Researcher: The target is a DUF1659 domain-containing protein from Tissierella, possibly just one domain of it: MAIDVLKEKLTLRLEFDDGVVNGKQKVHPKTFAQIKTTADDLNLHAAAKTIASLQNRPLLKVQRIETTSLIEE

The starting binder is a nanobody: QVQLVESGGGLVQAGGSLRLSCAASGRTSSTLGYGWFRQAPGKEREFVAAILTIFGSTYYADSVKGRFTISRDNAKNTVYLQMNSLKPEDTAVYYCAAADDSLDYDRPEDYDYWGQGTQVTVSS

The two are predicted to dock like this:
Amino acid sequence: MAIDVLKEKLTLRLEFDDGVVNGKQKVHPKTFAQIKTTADDLNLHAAAKTIASLQNRPLLKVQRIETTSLIEE
Amino acid sequence: QVQLVESGGGLVQAGGSLRLSCAASGRTSSTLGYGWFRQAPGKEREFVAAILTIFGSTYYADSVKGRFTISRDNAKNTVYLQMNSLKPEDTAVYYCAAADDSLDYDRPEDYDYWGQGTQVTVSS
Repeated sequence: MAIDVLKEKLTLRLEFDDGVVNGKQKVHPKTFAQIKTTADDLNLHAAAKTIASLQNRPLLKVQRIETTSLIEE
Repeated sequence: QVQLVESGGGLVQAGGSLRLSCAASGRTSSTLGYGWFRQAPGKEREFVAAILTIFGSTYYADSVKGRFTISRDNAKNTVYLQMNSLKPEDTAVYYCAAADDSLDYDRPEDYDYWGQGTQVTVSS
């Protein structure tokens, strides 16, 4: 018996600085909820930087979020 | 703060071609992507095609794949839908949409801005 891994979904999430209120960092997210699972980390980060260059808010964080299924053969 | 205006709809015979345009104006620099959706009478709005502002990525509903092409002219802030080999079942009002903060490309609820729609009628 073997377990296969199926990549179902890739999300690119960007967190932008939305200022500090009462000493707490506020975050404004921008999310591509469904992109091709073959995108590599270098290209994802480059794309995030390009989007950030079009914004007034500073980019704080770039996240790759994968959902996978574990499937018994 | 994005305004979308569709154009290019009309009456066309089956097998024909039509090109839809969607002119975007306002604060378009923060837009994550654009989509085309369509709605036939008595049916729910369905996904047709989408283009993301990253990687030049495009996505298509299975029913239009190979016949329709979505593209974008960044300089003109205009999105196009080239529709070839049209069939009577393609008859619908076609809507352009844009998403700012969250984009799951085939979910209409993720799109923040919508055009008024343009009618496409394909006669047999």

Numbering runs sequentially along each chain. Where is the site?

Modeller: It spans the target's His28–Phe32 strand, the following loop and the Asn43–Leu54 helical stretch. All structures and changes in binding here are computed, not measured. Each variant is compared with the parent, the best design so far.

Researcher: In CDR1, Ser29 grazes target Leu54 and Gln55, and Ser30's backbone hydrogen-bonds to target Lys30. Is predicted binding preserved, improved or reduced following S29N/S30Q?

Modeller: Improved, so this becomes the parent. Asn29 still only grazes, while Gln30 keeps the backbone bond and adds one to the backbone of target Leu54. Its longer reach probably helps.

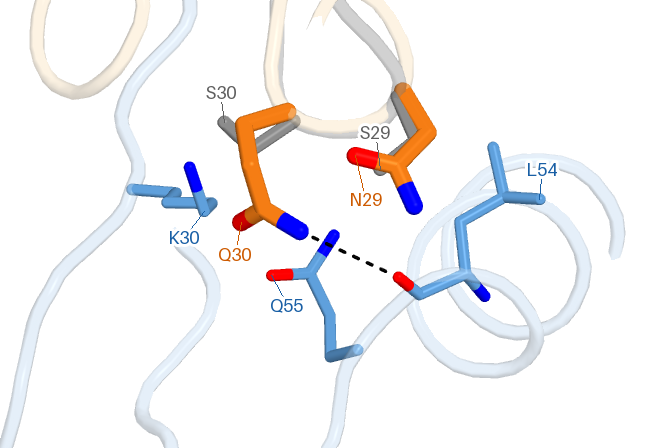
S29N/S30Q near target Lys30, Leu54 and Gln55, with old side chains gray, new ones orange and target residues blue. Dashes in these pictures mark polar contacts in a single prediction; the text counts only contacts that most of the models share.

Researcher: In CDR3, Asp100's backbone bonds to target Lys30. Asp101 forms a salt bridge with that lysine, a hydrogen bond with His28 and a backbone pairing with Thr31. In the model, does D100S/D101I tighten or loosen the complex?

Modeller: It loosens it greatly, leaving no reliable pose. Isoleucine cannot replace Asp101's charge, a likely cause, though both aspartates change together.

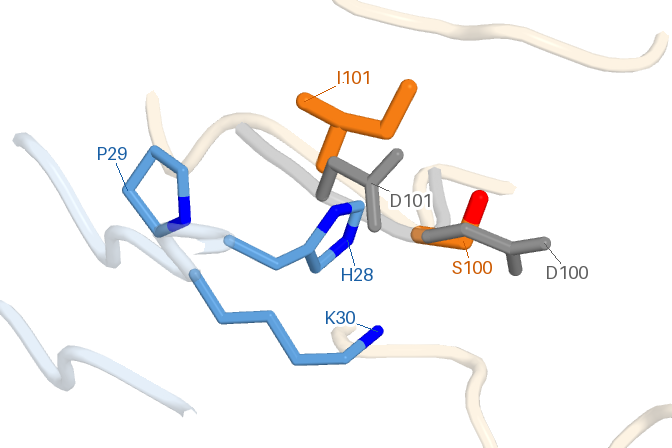
D100S/D101I laid onto the parent's pose, near target His28, Pro29 and Lys30.

Researcher: Asn29 skims target Leu54 and Gln55, and CDR3's Ser102 skims Thr31. Does N29S/S102T do anything to predicted binding?

Modeller: Not really, so the parent stays. Both replacements remain marginal contacts, which suggests Gln30 supplied the earlier gain.

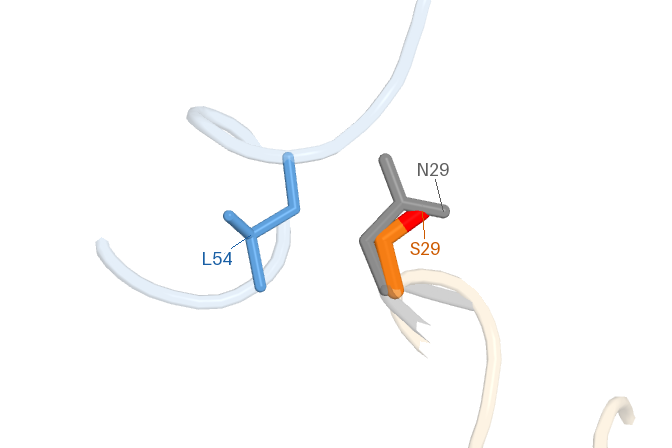
N29S beside target Leu54.

Researcher: CDR2's Ser57 has no steady contact, and CDR3's Leu103 pairs its backbone with target Thr31 and Ala33. What is the net predicted effect of S57Q/L103I?

Modeller: A gain, and both are carried forward. Gln57 reaches target Ile35 and Lys36, while Ile103 keeps the pairing and packs against Phe32. Binder Tyr59 shifts its backbone partner from Lys36 to Gln34, and binder Asp106 loses a bond to Gln34. Isoleucine's branched shape suits strands, but either substitution could be responsible.

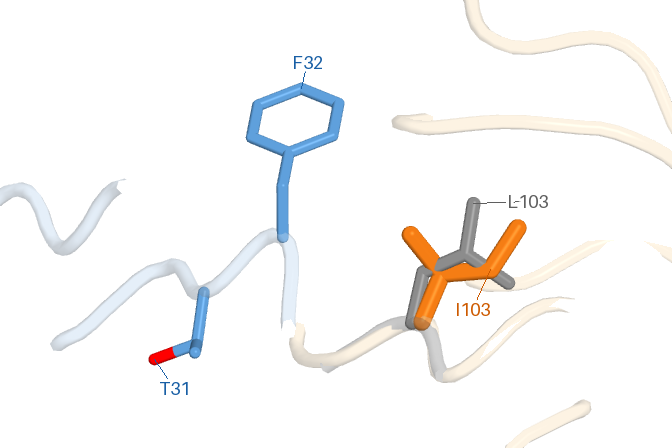
L103I beside target Thr31 and Phe32.

Researcher: CDR1's Leu32 rests on target Lys30 and Phe32, and CDR2's Phe55 on Asn43, Leu44 and Ala47. Would L32Y/F55Y be expected to bind better or worse?

Modeller: Far worse, with no dependable pose. Extra bulk at 32 or a buried hydroxyl at 55 could disrupt the packing.

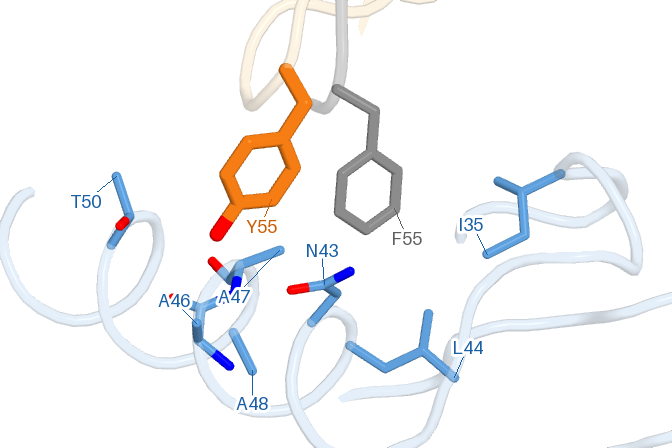
F55Y laid onto the parent's pose, near target Asn43, Leu44 and Ala47.

Researcher: With Leu32 on target Lys30 and Phe32, and Ser102 brushing Thr31, is L32I/S102Q a predicted improvement?

Modeller: No, a large step backward. Gln102 packs against target Thr31, but Ile32 retains only Phe32, and binder Ile54 loses target Ile51. Branching nearer the backbone may fit poorly at 32, although glutamine's share is unknown.

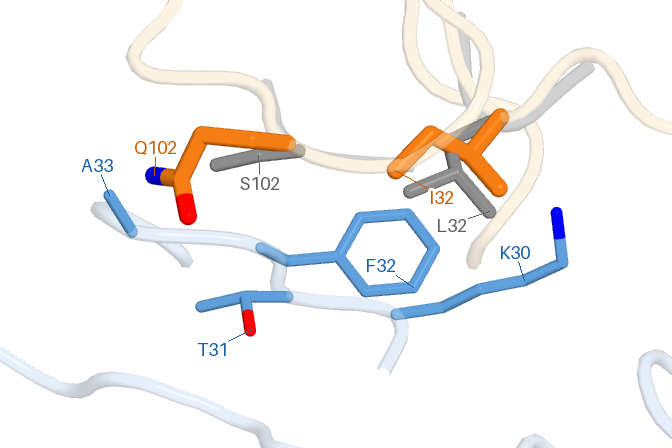
L32I/S102Q beside target Lys30, Thr31, Phe32 and Ala33.

Researcher: CDR2's Ile54 contacts target Phe32, Ala47 and Ile51, while Phe55 lies on the helix. Does I54V/F55L preserve, improve or reduce modelled binding?

Modeller: It preserves it, and the parent stays. Val54 contacts target Leu12 and Phe32, and Leu55 keeps Asn43 and Ala47. Binder Thr58 and Tyr59 bond to Lys36, with Tyr59 leaving Gln34. Those loop contacts may offset the thinner helix packing.

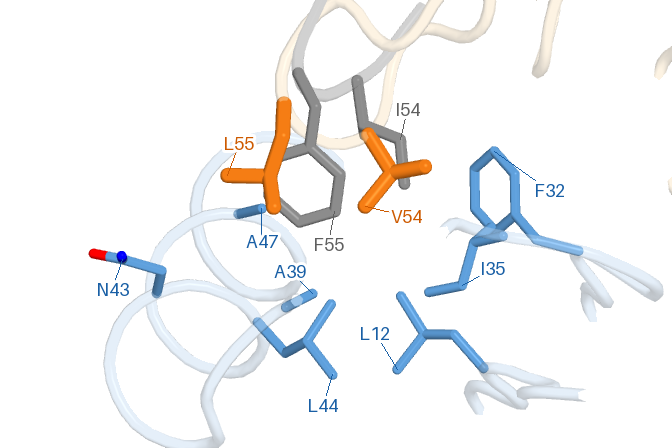
I54V/F55L among target Leu12, Phe32, Asn43, Leu44 and Ala47.

Researcher: CDR2's Leu52 sits against target Phe32. CDR3's Asp104 packs on Ala33 and Gln34 and hydrogen-bonds to the latter. Does L52F/D104A tighten or loosen the modelled complex?

Modeller: It loosens it sharply, and the pose becomes uncertain. The new ring may crowd target Phe32, and alanine has no side-chain group to bond with Gln34.

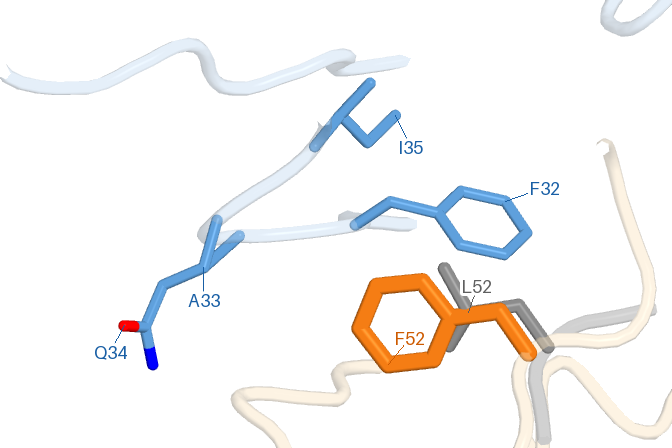
L52F beside target Phe32, Ala33, Gln34 and Ile35.

Researcher: Asp100 bonds to target Lys30 through its backbone, and Asp104 holds Gln34. Does D100E/D104E affect predicted binding?

Modeller: Yes, it weakens it. Glu100 keeps the backbone bond. Glu104 keeps its packing and gains a salt bridge to target Lys9, but loses the Gln34 hydrogen bond. An exposed salt bridge may be poor compensation, or the longer chain at 100 may unsettle CDR3.

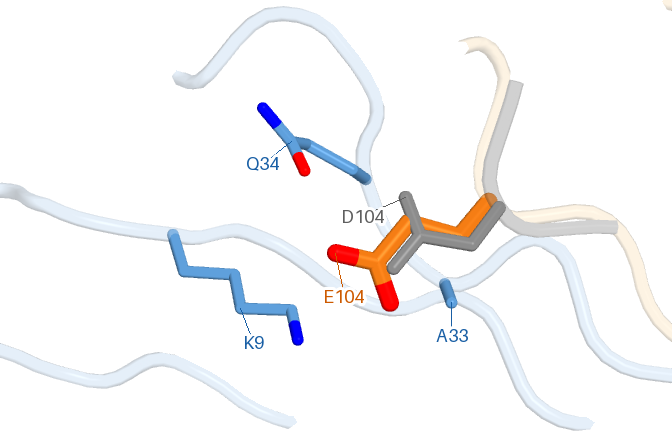
D104E with target Lys9, Ala33 and Gln34.

Researcher: Binder Leu32 and Ile54 both lean on target Phe32, with Ile54 also reaching the helix. What is the net computed effect of L32G/I54E?

Modeller: A large loss, with no trustworthy pose. Glycine removes a packing side chain and glutamate brings charge into a nonpolar patch; either could be costly.

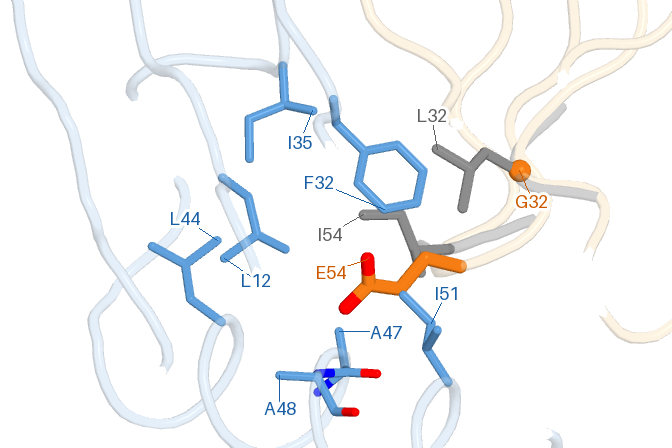
L32G/I54E laid onto the parent's pose, near target Leu12, Phe32, Ala47 and Ile51.

Researcher: Ile54 occupies that patch, and Asp101 engages target His28, Lys30 and Thr31. Should I54L/D101S bind better or worse in the model?

Modeller: Much worse, and its placement is unclear. Serine gives up the salt bridge, though leucine's different shape could also contribute.

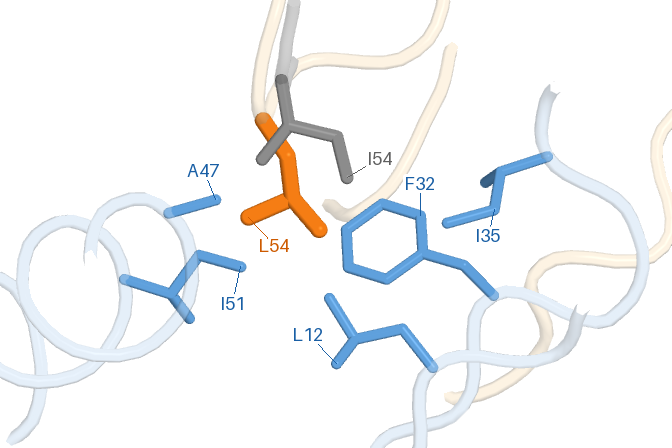
I54L laid onto the parent's pose, near target Leu12, Phe32, Ala47 and Ile51.

Researcher: Gln30 now bonds to target Lys30 and Gln55, while Ile103 pairs with Thr31 and Ala33 and packs against Phe32. Is Q30Y/I103S predicted to improve on the parent?

Modeller: No, it falls far behind, without a settled pose. Serine offers target Phe32 little nonpolar surface, and tyrosine may not reproduce glutamine's bonding.

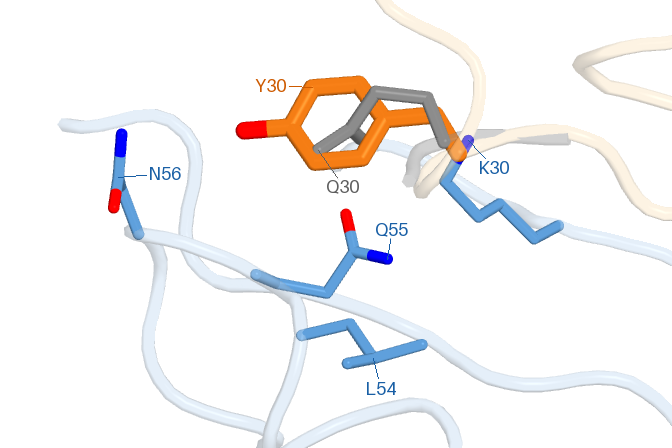
Q30Y near target Lys30, Leu54, Gln55 and Asn56.

Researcher: Phe55 covers target Asn43, Leu44 and Ala47, and Gln57 touches Ile35 and Lys36. Is predicted binding preserved, improved or reduced by F55I/Q57S?

Modeller: Greatly reduced, with no reliable pose. Serine probably forfeits the loop contacts, but earlier designs managed with it, so isoleucine's shape at 55 is also suspect.

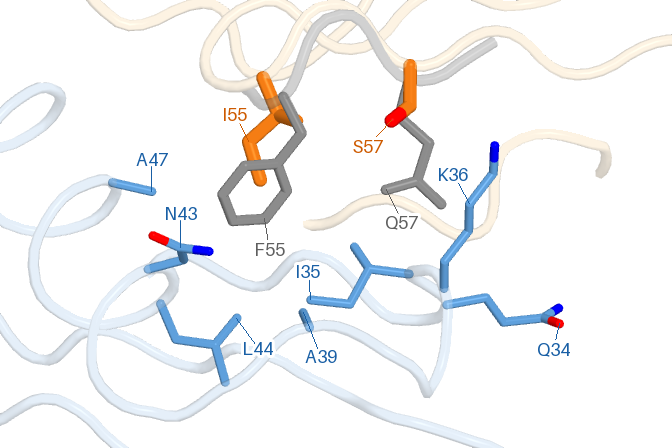
F55I/Q57S laid onto the parent's pose, near target Ile35, Lys36, Asn43, Leu44 and Ala47.

Researcher: Asp101 bridges to target Lys30 and bonds to His28 and Thr31, while Ser102 hardly meets Thr31. Does D101E/S102M tighten or loosen the modelled complex?

Modeller: It loosens it severely, leaving the pose in doubt. The charge survives, so aspartate's length may matter, unless methionine is the problem.

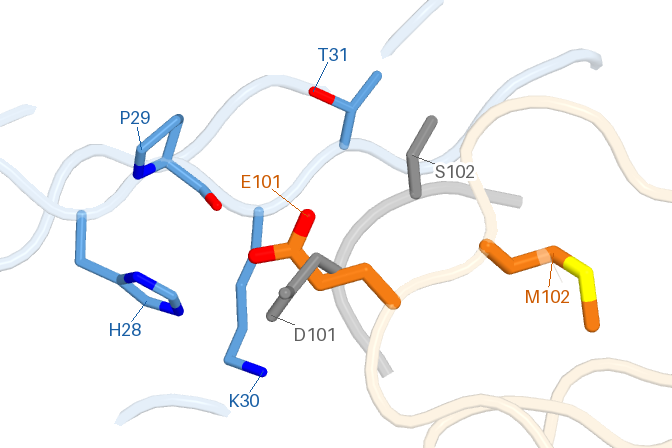
D101E/S102M near target His28, Pro29, Lys30 and Thr31.

Researcher: Phe55 lies on target Asn43, Leu44 and Ala47, and CDR2's Tyr59 bonds to Gln34's backbone. Does F55L/Y59F change predicted binding?

Modeller: Yes, it strengthens it, giving a new parent. Leu55 keeps target Asn43 and Ala47, and Phe59, lacking the hydroxyl, packs against Ile35 and Lys36. Binder Ile54 gains target Leu12, while the backbones of binder Asn29 and Thr58 bond to target Gln55 and Lys36, respectively. CDR2 may seat more snugly, though neither substitution is isolated.

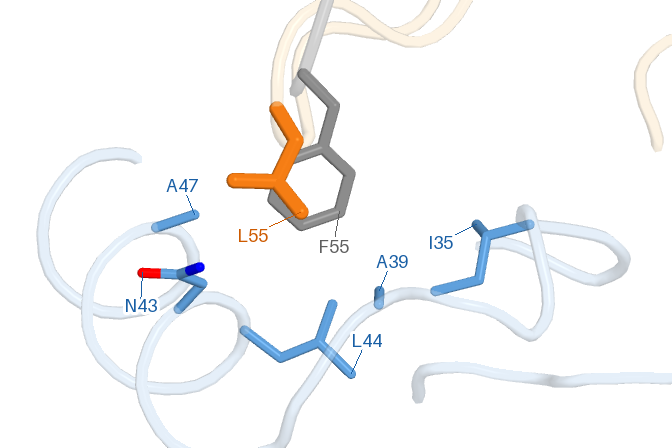
F55L among target Ile35, Ala39, Asn43, Leu44 and Ala47.

Researcher: Ile54 now touches target Leu12, Phe32, Leu44, Ala47 and Ile51, and Ser102 still skims Thr31. What is the net predicted effect of I54V/S102F?

Modeller: A heavy loss, with no dependable pose. Valine was tolerated earlier alongside Leu55, which casts suspicion on the ring at 102, although this parent may rely more on Ile54.

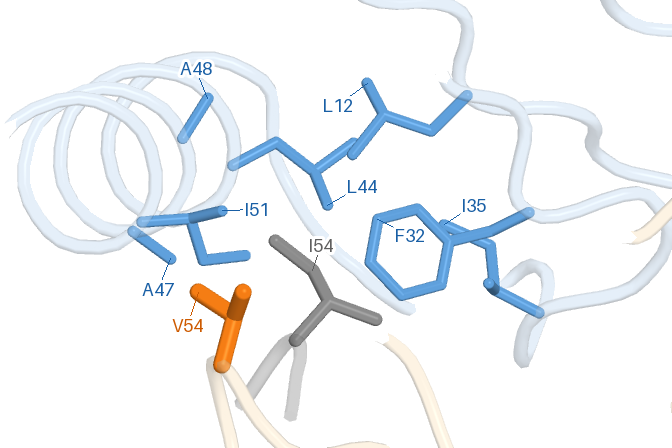
I54V laid onto the parent's pose, among target Leu12, Phe32, Leu44, Ala47 and Ile51.

Researcher: Asn29 now hydrogen-bonds to target Leu54 and Gln55, while Ser102 remains at Thr31's edge. Would N29S/S102R be expected to bind better or worse?

Modeller: About the same, so the parent stays. Ser29 loses those bonds, and Arg102 only brushes target Thr31 and Ala33. The bonds seem dispensable, and size alone cannot explain the losses involving 102.

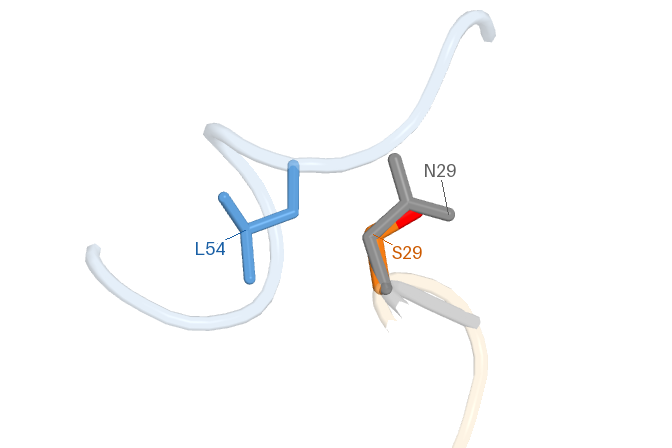
N29S next to target Leu54.

Researcher: Which design is best overall?

Modeller: The one carrying S29N/S30Q/F55L/S57Q/Y59F/L103I: QVQLVESGGGLVQAGGSLRLSCAASGRTNQTLGYGWFRQAPGKEREFVAAILTILGQTFYADSVKGRFTISRDNAKNTVYLQMNSLKPEDTAVYYCAAADDSIDYDRPEDYDYWGQGTQVTVSS

It is predicted to bind far better than the start, with moderate confidence in the interface.

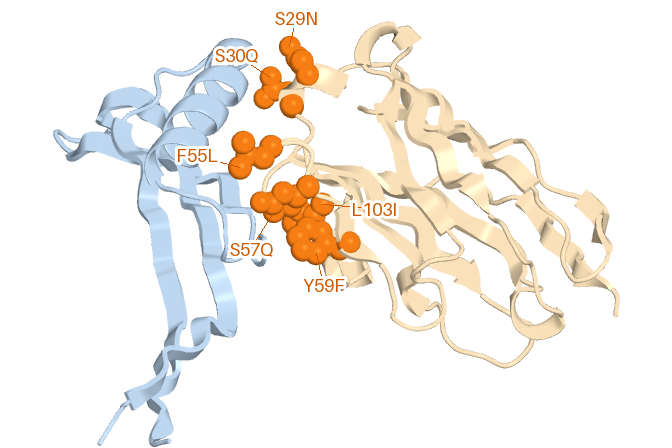
The final complex, with the target pale blue, the binder pale orange and side chains that differ from the start as orange spheres.

Researcher: What does this target want from a binder?

Modeller: The predictions favor CDR3 pairing with the target backbone at Thr31 and Ala33, with short acidic side chains alongside: binder Asp101 for target His28 and Lys30, and Asp104 for Gln34. They favor nonpolar packing around target Phe32 from binder Leu32, Leu52, Ile54 and Ile103, with Ile54 and Leu55 covering the helix. Binder Gln57 and Phe59 suit the target's Ile35–Lys36 loop, and Gln30 adds polar reach. Position 29 accepts serine or asparagine, and 102 serine, threonine or arginine.

Since substitutions came in pairs, the cautions are inferences. The predictions argue against replacing Asp101, lengthening Asp100 and Asp104 together, altering Leu32, enlarging Leu52, putting charge at 54, or using tyrosine or isoleucine at 55.